# A minibinder against a Bacillota RNA 2',3'-cyclic phosphodiesterase

The starting design is a 64-residue minibinder whose N-terminal segment pairs with a strand of its target, RNA 2',3'-cyclic phosphodiesterase from Bacillota. Its first helix lies across the adjoining surface, a long acidic loop meets a cluster of target arginines, and its second helix covers a target phenylalanine. All structures and binding effects here are computed, not measured.

Target: MLIISERIGYMKYFIGIPVPYSYKNKIEMLRAEARFLTTEPHITLVPPPALPDDDSFIEKVVEVCKNTKRFKVRLDNLEQFGDRILYVGVKGPELIVLYDKIYEALNLEKEKRGYTPHLTVVKQRPRRPVDLETIRKKAEKRLSPYPEYTLNSIIVYRQPKEKFMYIPYMEIPFES

Starting design: MSIRIFDEADALRYYLRLLLLHWAINGVPAEDEPEDDDDGYTYTRSFTQELIDEIERYRRERRQ

The two are predicted to dock like this:
């Protein structure tokens, strides 16, 4: 009996920025306590709806990255979007430039409110509410101090099949 | 430095380890729970089996 893969023709992607491994693990521990399982901690550059359902964008992103020198990113403080999303703020003017270059290269419409890079810790889900106040208090203790790190690549994430979290697929390095 | 392609099975095993962490902290869910609106599954037994199946499918395809 043949097992037909649900992956045939399935091509869902997003583009994100990696987070230092030890910091990612701190967030994953908080997420487990909040019963919040999703795609690994990351900072989104291009969300899934903005990309085509094929890999045609990759060559263009590679070209942008070849012309991008490594730069520093600073994680800075806990913040919230309303009562829905607890996140770590992200600072780095070069990150805004990278966002602009990628959106231009892909001929994408920029976000109306401007790009606010952020590192999601947890967010509300309709059927699994999160006590954001309790998690925020834990995060204040566990996620400080906030690191600064050098970004030298971006990651294309791929959804293996419908309803799965996205997983790392391709790391595209900056100029050496 | 060149473009790196991640091993899909290794990436999926990372999520399997995350599921085990969730179970260690919260207990094993009794049955499947409804899907969320988010882009992932909850940590259920049926989702765990889907991860295992996908890992084995990827490994089988890579052998060819």
């Amino acid at each position: 009996m043949l097992i037909i893969s649900e992956r045939i023709g399935y091509m869902k992607y997003f583009i994100g920025i990696p987070v230092p491994y030890s910091y990612k693990n701190k967030i994953e521990m908080l997420r487990a306590e909040a019963r919040f399982l999703t795609t690994e901690p990351h900072i989104t550059l291009v969300p899934p709806p903005a990309l085509p359902d094929d890999d045609s964008f990759i060559e263009k992103v590679v070209e942008v990255c070849k012309n991008t020198k490594r730069f520093k990113v600073r994680l800075d403080n806990l913040e919230q979007f309303g009562d829905r999303i607890l996140y770590v703020g992200v600072k780095g003017p070069e990150l805004i430039v990278l966002y602009d270059k990628i959106y231009e290269a892909l001929n994408l419409e920029k976000e109306k409110r401007g790009y606010t890079p952020h590192l999601t810790v947890v967010k509300q889900r309709p059927r699994r509410p999160v006590d954001l106040e309790t998690i925020r208090k834990k995060a204040e203790k566990r996620l400080s101090p906030y690191p600064e790190y050098t970004l030298n690549s971006i990651i294309v994430y791929r959804q293996p099949k419908e309803k799965f979290m996205y997983i790392p697929y391709m790391e595209i390095p900056f100029e050496s | 430095m060149s473009i790196r392609i991640f091993d899909e099975a290794d990436a999926l095993r990372y999520y399997l380890r995350l599921l085990l962490l969730h179970w260690a902290i919260n207990g094993v869910p009794a049955e499947d729970e409804p899907e969320d609106d988010d882009d992932g599954y909850t940590y259920t037994r049926s989702f765990t089996q889907e991860l295992i199946d996908e890992i084995e499918r990827y490994r089988r395809e890579r052998r060819q």

Each mutant is compared with the parent, the best design so far, and its substitutions carry forward only if it is superior. Substitutions are always in the binder, and the partners they contact are always in the target.

## The long loop and the paired strand

In Tyr14→Gln/Asp38→Val, the original tyrosine hydrogen-bonds to target Glu28 and the aspartate forms a salt bridge with target Arg125. Predicted binding is unchanged. Gln14 has no lasting partner and Val38 only grazes target Lys123, so both polar links appear dispensable here.

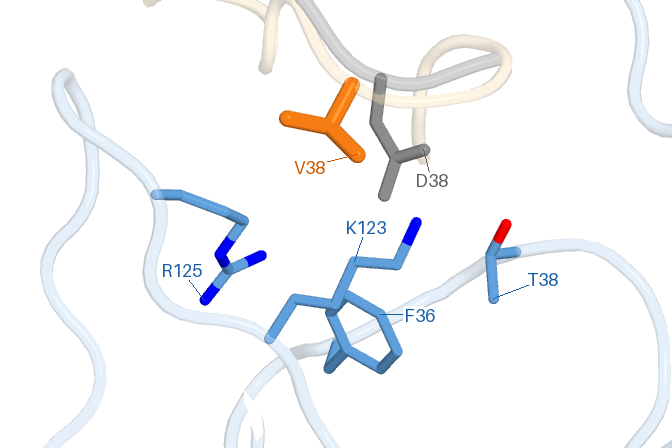
Asp38→Val with target Phe36, Thr38, Lys123 and Arg125, showing the old side chain in gray, the new in orange and target residues in blue. Dashes in these pictures mark polar contacts in a single prediction; the text follows the consensus of the predictions, so the two can differ.

Phe6→Tyr alters a ring lying against target Ile155 and Pro168 through Glu171. This mutant is superior by the score and becomes the parent. Tyr6 keeps the backbone hydrogen bond to target Tyr169 but loses Ile155. Its hydroxyl may suit a partly exposed site, though the contacts do not explain the gain.

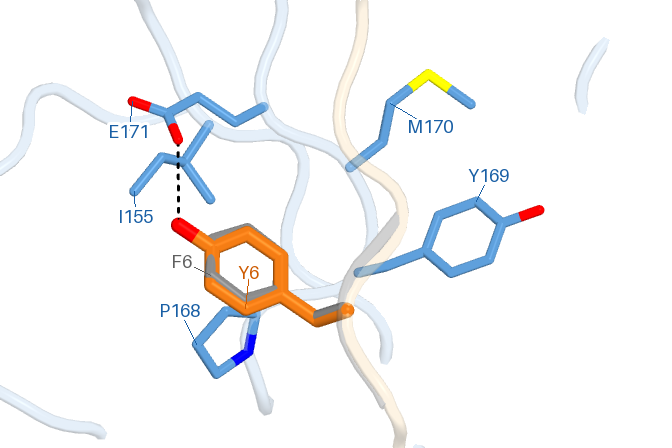
Phe6→Tyr with target Ile155 and Pro168 through Glu171.

Tyr6→Phe/Phe47→Asp reverses that strand substitution and replaces a ring touching target Phe164 and Met165. Predicted binding is greatly reduced. Phe6 regains Ile155, while Asp47 disengages. The reversal probably accounts for some of the loss, and a short carboxylate seems poorly suited to covering the hydrophobic patch.

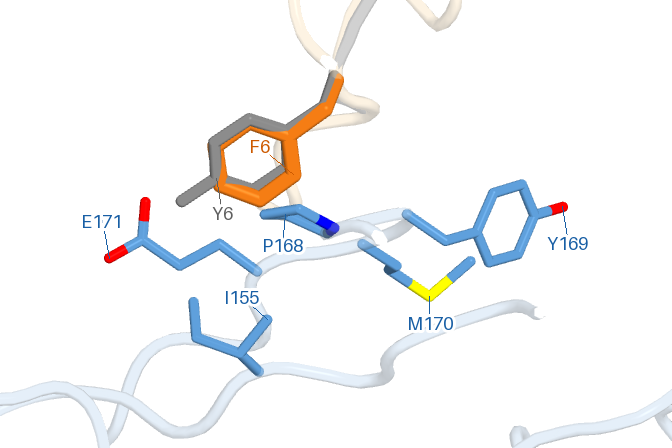
Tyr6→Phe with target Ile155 and Pro168 through Glu171.

## The central surface and its flanks

Tyr15→Asn/Tyr58→Leu removes two rings. Tyr15 touches target Thr39, Met165 and Ile167 and hydrogen-bonds to the backbone of Glu40 and Tyr166, whereas Tyr58 has no regular partner. The pair is predicted to boost binding and is kept. Asn15 touches only Met165 and Leu58 stays free, but binder Tyr43 gains a hydrogen bond to the Met165 backbone and binder Tyr41 reaches target Leu37. A smaller residue 15 may let the loop settle, though neither substitution is tested alone.

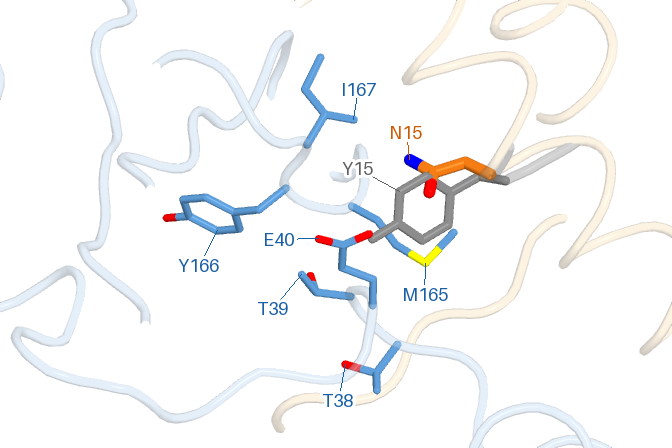
Tyr15→Asn with target Thr38 through Glu40 and Met165 through Ile167.

In Leu21→Val/Tyr41→Gly, the leucine rests on target Met29 and Ala32, while the tyrosine spans target Leu37, Thr38 and Lys163 through Met165. The mutant is inferior by the score. Val21 loses Ala32, and Gly41 gives up the ring's packing and a backbone hydrogen bond to Leu37. Lost coverage at either site could be responsible.

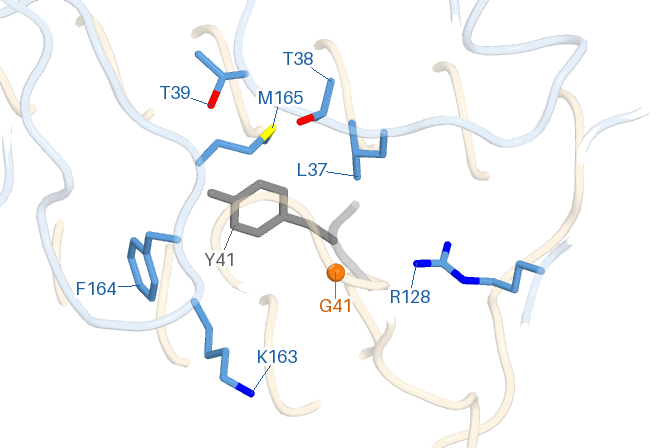
Tyr41→Gly with target Leu37, Thr38 and Lys163 through Met165.

Ser2→Phe/Ile3→Met changes a serine skimming target Glu171 and Pro173 and an isoleucine against target Val62 and Met170. The score is essentially level. Phe2 merely brushes Pro173 and Met3 retains Met170, suggesting that the added bulk is hardly buried.

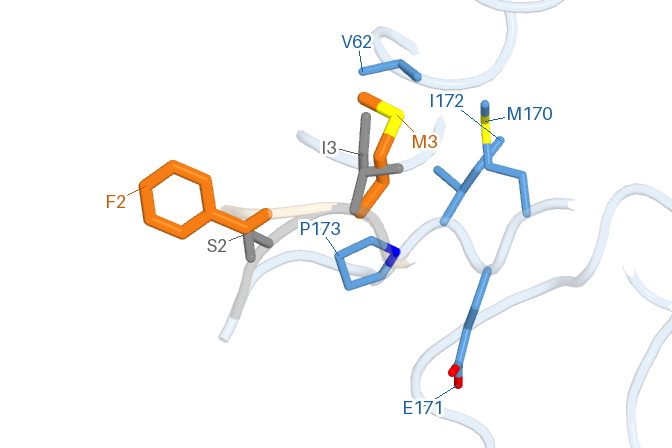
Ser2→Phe/Ile3→Met with target Val62 and Met170 through Pro173.

Asn15→Ile/Gly40→Glu replaces the asparagine on target Met165 and a glycine lightly touching target Phe36, Leu37 and Arg125. It is predicted to diminish binding sharply. Ile15 adds target Ile167 and Glu40 hydrogen-bonds to target Thr38, but binder Ala11, Tyr14 and Asp36 lose contacts. Either the branched isoleucine or the loss of glycine's flexibility may disturb the fit.

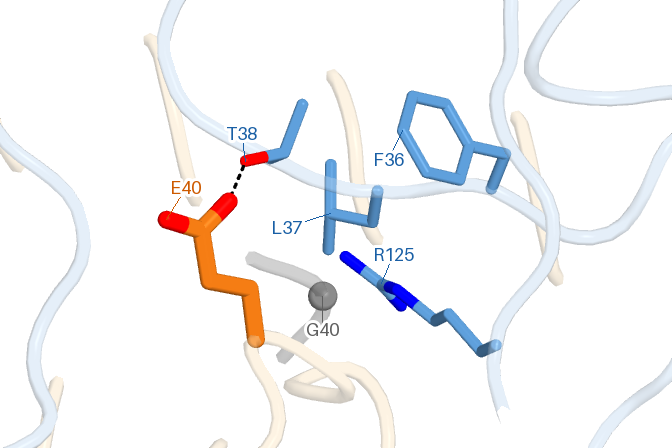
Gly40→Glu with target Phe36, Leu37, Thr38 and Arg125.

In Glu8→Tyr/Tyr43→Val, the glutamate pairs with target Arg158 and touches Ile167, while the tyrosine lies on target Leu37 and Met165. This mutant is far inferior by the score. Tyr8 contacts target Pro160 and Ile167 without engaging Arg158, and Val43 keeps only Leu37. Losing the polar link to Arg158, the bond to the Met165 backbone, or both probably matters.

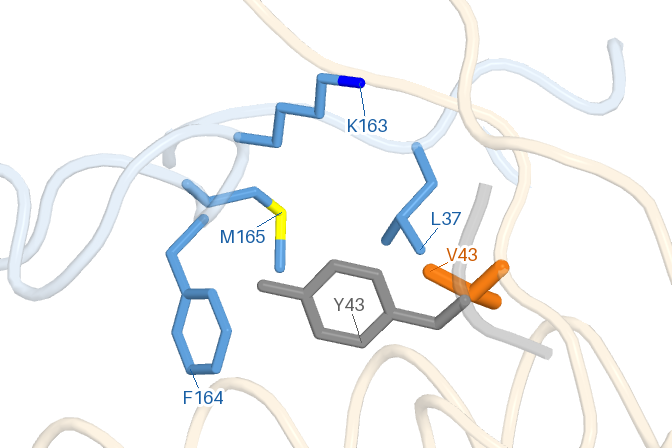
Tyr43→Val with target Leu37 and Lys163 through Met165.

## The charged rim

Glu33→Asp/Asp38→Ala shortens a glutamate paired with target Arg128 and an aspartate now just brushing target Gln124 and Arg125. Predicted binding holds steady. Asp33 preserves the salt bridge and Ala38 stays clear, so little seems to be sacrificed.

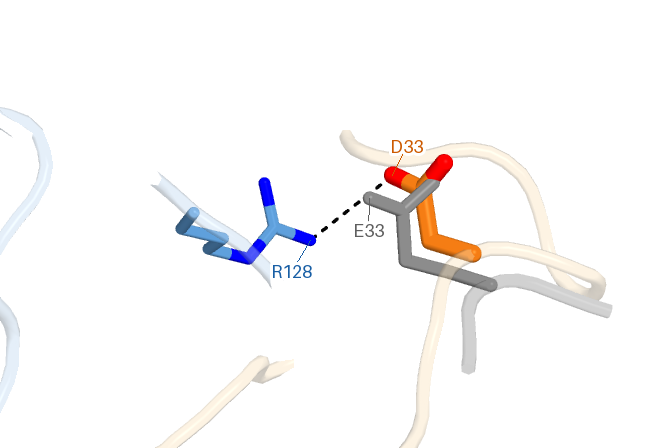
Glu33→Asp with target Arg128.

Arg4→Glu reverses the charge of a residue whose backbone hydrogen-bonds to that of target Glu171. The score hardly moves. The bond survives despite the neighboring like charges, suggesting that the main chain does the work here.

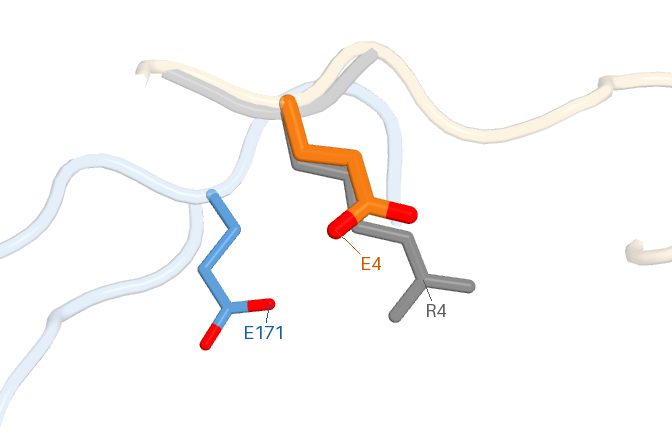
Arg4→Glu with target Glu171.

Glu35→Asp trims a residue that forms a salt bridge with target Lys163 and bonds through its backbone to target Arg127. Predicted binding is unchanged. Both contacts become marginal, perhaps cheaply because water competes for exposed polar groups.

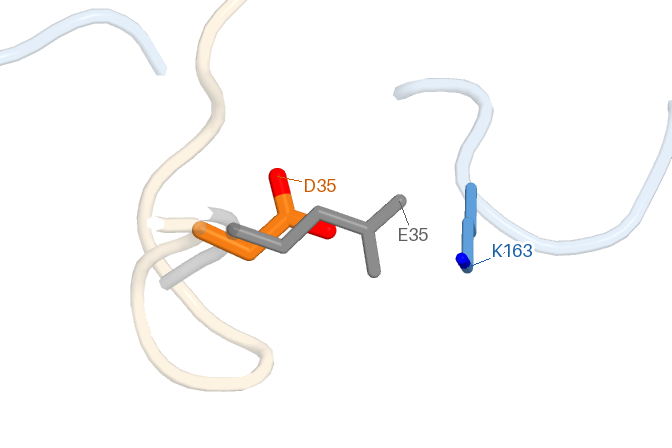
Glu35→Asp with target Lys163.

## The first helix

In Glu8→Gln/Leu19→Val, the glutamate meets target Arg158 and Ile167, and the leucine grazes target Leu37. Predicted binding is improved, making this the parent. Gln8 hydrogen-bonds to both Arg158 and the target Pro168 backbone while lying against Ile167 and Tyr169. Val19 only skims Leu37 and Met165. An amide can donate hydrogen bonds as well as accept them, a plausible advantage over the carboxylate, although valine's contribution cannot be separated.

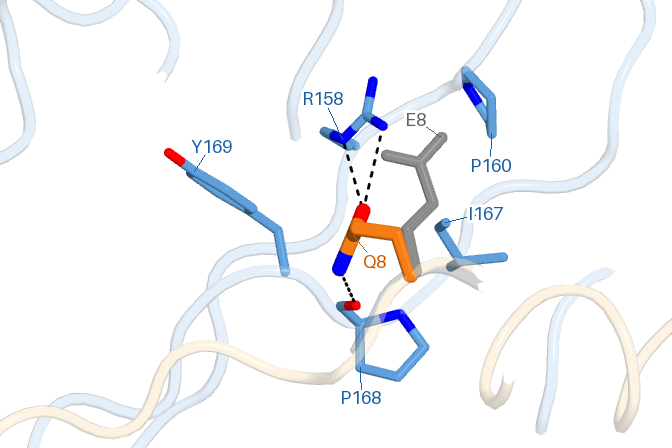
Glu8→Gln with target Arg158, Pro160 and Ile167 through Tyr169.

Arg4→His/Leu18→Lys replaces an arginine now salt-bridged to target Glu171 and a leucine against target Glu28. The mutant scores like its parent. His4 keeps just the backbone bond. Lys18 pairs with Glu28, touches target Leu37 and Met165, and bonds to the Thr38 backbone. The cost of desolvating lysine may offset these additions.

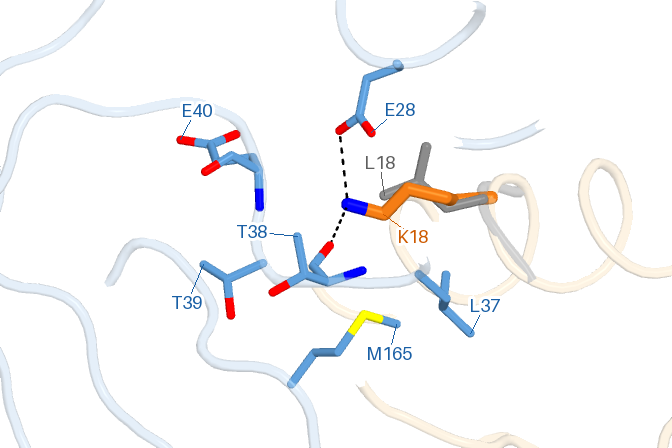
Leu18→Lys with target Glu28, Leu37 through Glu40 and Met165.

## The N-terminus and the second helix

Ile3→Met/Arg57→Glu changes the isoleucine on target Val62 and Met170 and an arginine without a stable partner. Predicted binding stays about the same. Met3 holds only Met170 and Glu57 remains unengaged, so the Val62 contact looks optional.

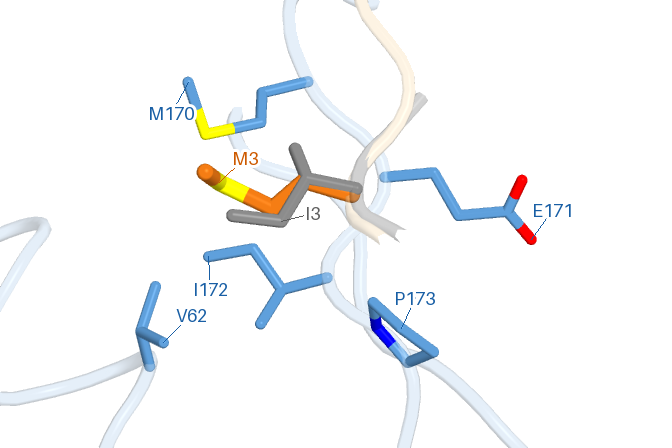
Ile3→Met with target Val62 and Met170 through Pro173.

In Gly40→Pro/Phe47→Arg, the glycine skirts target Phe36, Leu37 and Arg125, and the ring covers target Lys163 and Phe164. There is no appreciable change in score. Pro40 reaches Lys163, while Arg47 keeps both partners and bonds to the Lys163 backbone despite the like charge. Arginine's long stem may provide packing that aspartate cannot.

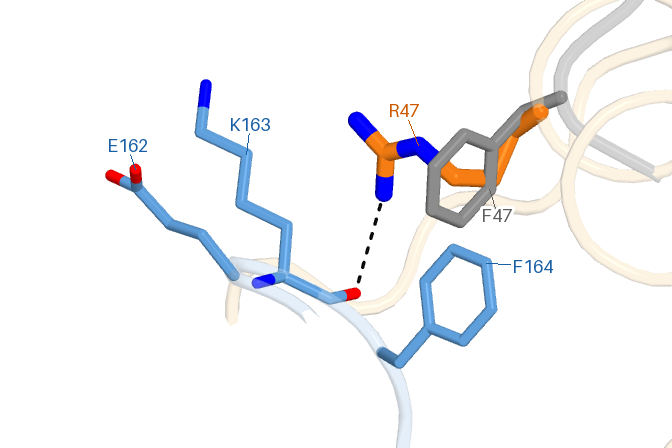
Phe47→Arg with target Glu162, Lys163 and Phe164.

Ile3→Val removes one carbon from the side chain on target Val62 and Met170. Predicted binding is unaffected. Val3 exchanges Val62 for target Ile172 and keeps Met170, consistent with a permissive hydrophobic site.

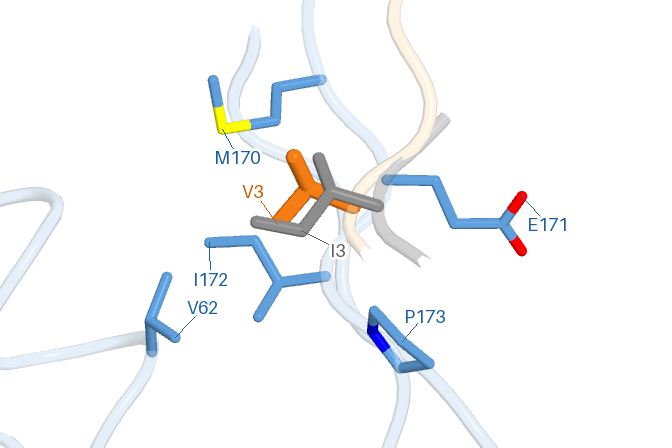
Ile3→Val with target Val62 and Met170 through Pro173.

## Around the ends of the first helix

His22→Tyr/Pro34→Ser alters a histidine against target Ala32, Phe36 and Leu37 and a proline on target Arg127. Mutant and parent score alike. Tyr22 lies on target Arg35 and Leu37, and Ser34 hydrogen-bonds to Arg127, apparently an even exchange.

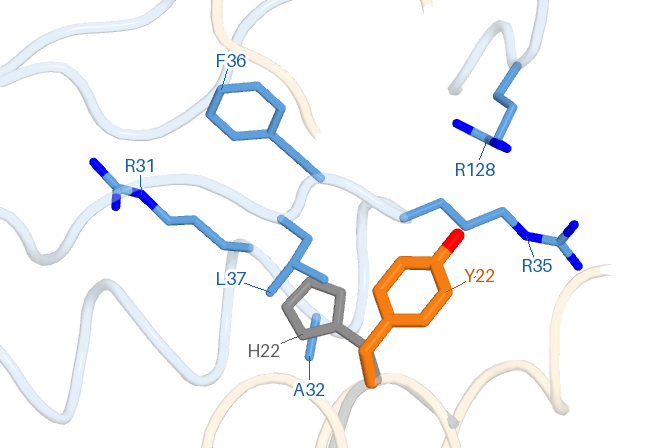
His22→Tyr with target Ala32, Arg35, Phe36 and Leu37.

Arg4→Met/Gln8→Ser replaces the arginine paired with target Glu171 and the glutamine bridging target Arg158 and Pro168. Predicted binding is unchanged. Met4 keeps the backbone bond and rests against Glu171, while Ser8 retains only the Arg158 hydrogen bond. A new bond from binder Tyr6 to Glu171 may compensate.

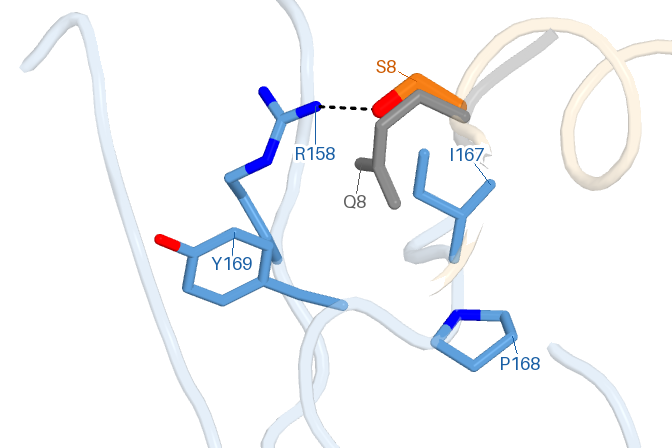
Gln8→Ser with target Arg158 and Ile167 through Tyr169.

## The whole interface

The best design carries Phe6→Tyr/Glu8→Gln/Tyr15→Asn/Leu19→Val/Tyr58→Leu. It is far superior to the start by the score, and its interface is predicted with confidence.

Final design: MSIRIYDQADALRYNLRLVLLHWAINGVPAEDEPEDDDDGYTYTRSFTQELIDEIERLRRERRQ

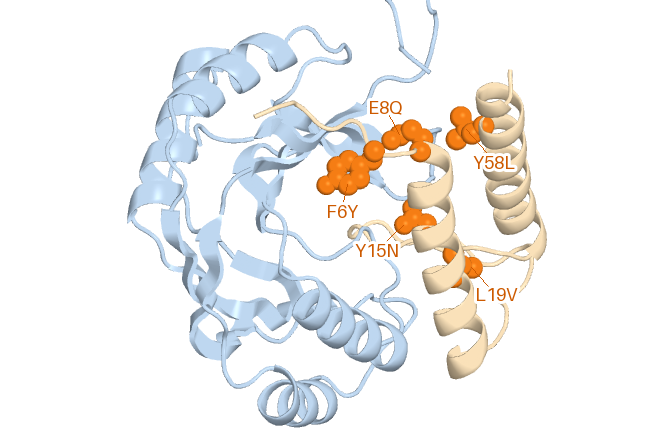
The final complex, with the target pale blue, the binder pale orange and side chains that differ from the start as orange spheres.

The predictions favor a binder that pairs the backbone of positions 4 and 6 with target Glu171 and Tyr169, with tyrosine preferred to phenylalanine at 6. Position 8 suits a polar partner for target Arg158, such as glutamine or serine. Centrally, they favor a small polar residue at 15, with binder Tyr41 and Tyr43 spanning target Leu37 and Met165 and binder Leu21 covering target Met29 and Ala32. Position 47 appears to need enough length to reach target Phe164. Binder position 3 accepts several hydrophobic side chains, position 4 accepts either charge, and the rim salt bridges tested seem to matter little.

The changes to avoid, each seen only alongside another substitution, are shrinking binder residues 21, 41 or 43 and introducing tyrosine at 8, isoleucine at 15, glutamate at 40 or aspartate at 47.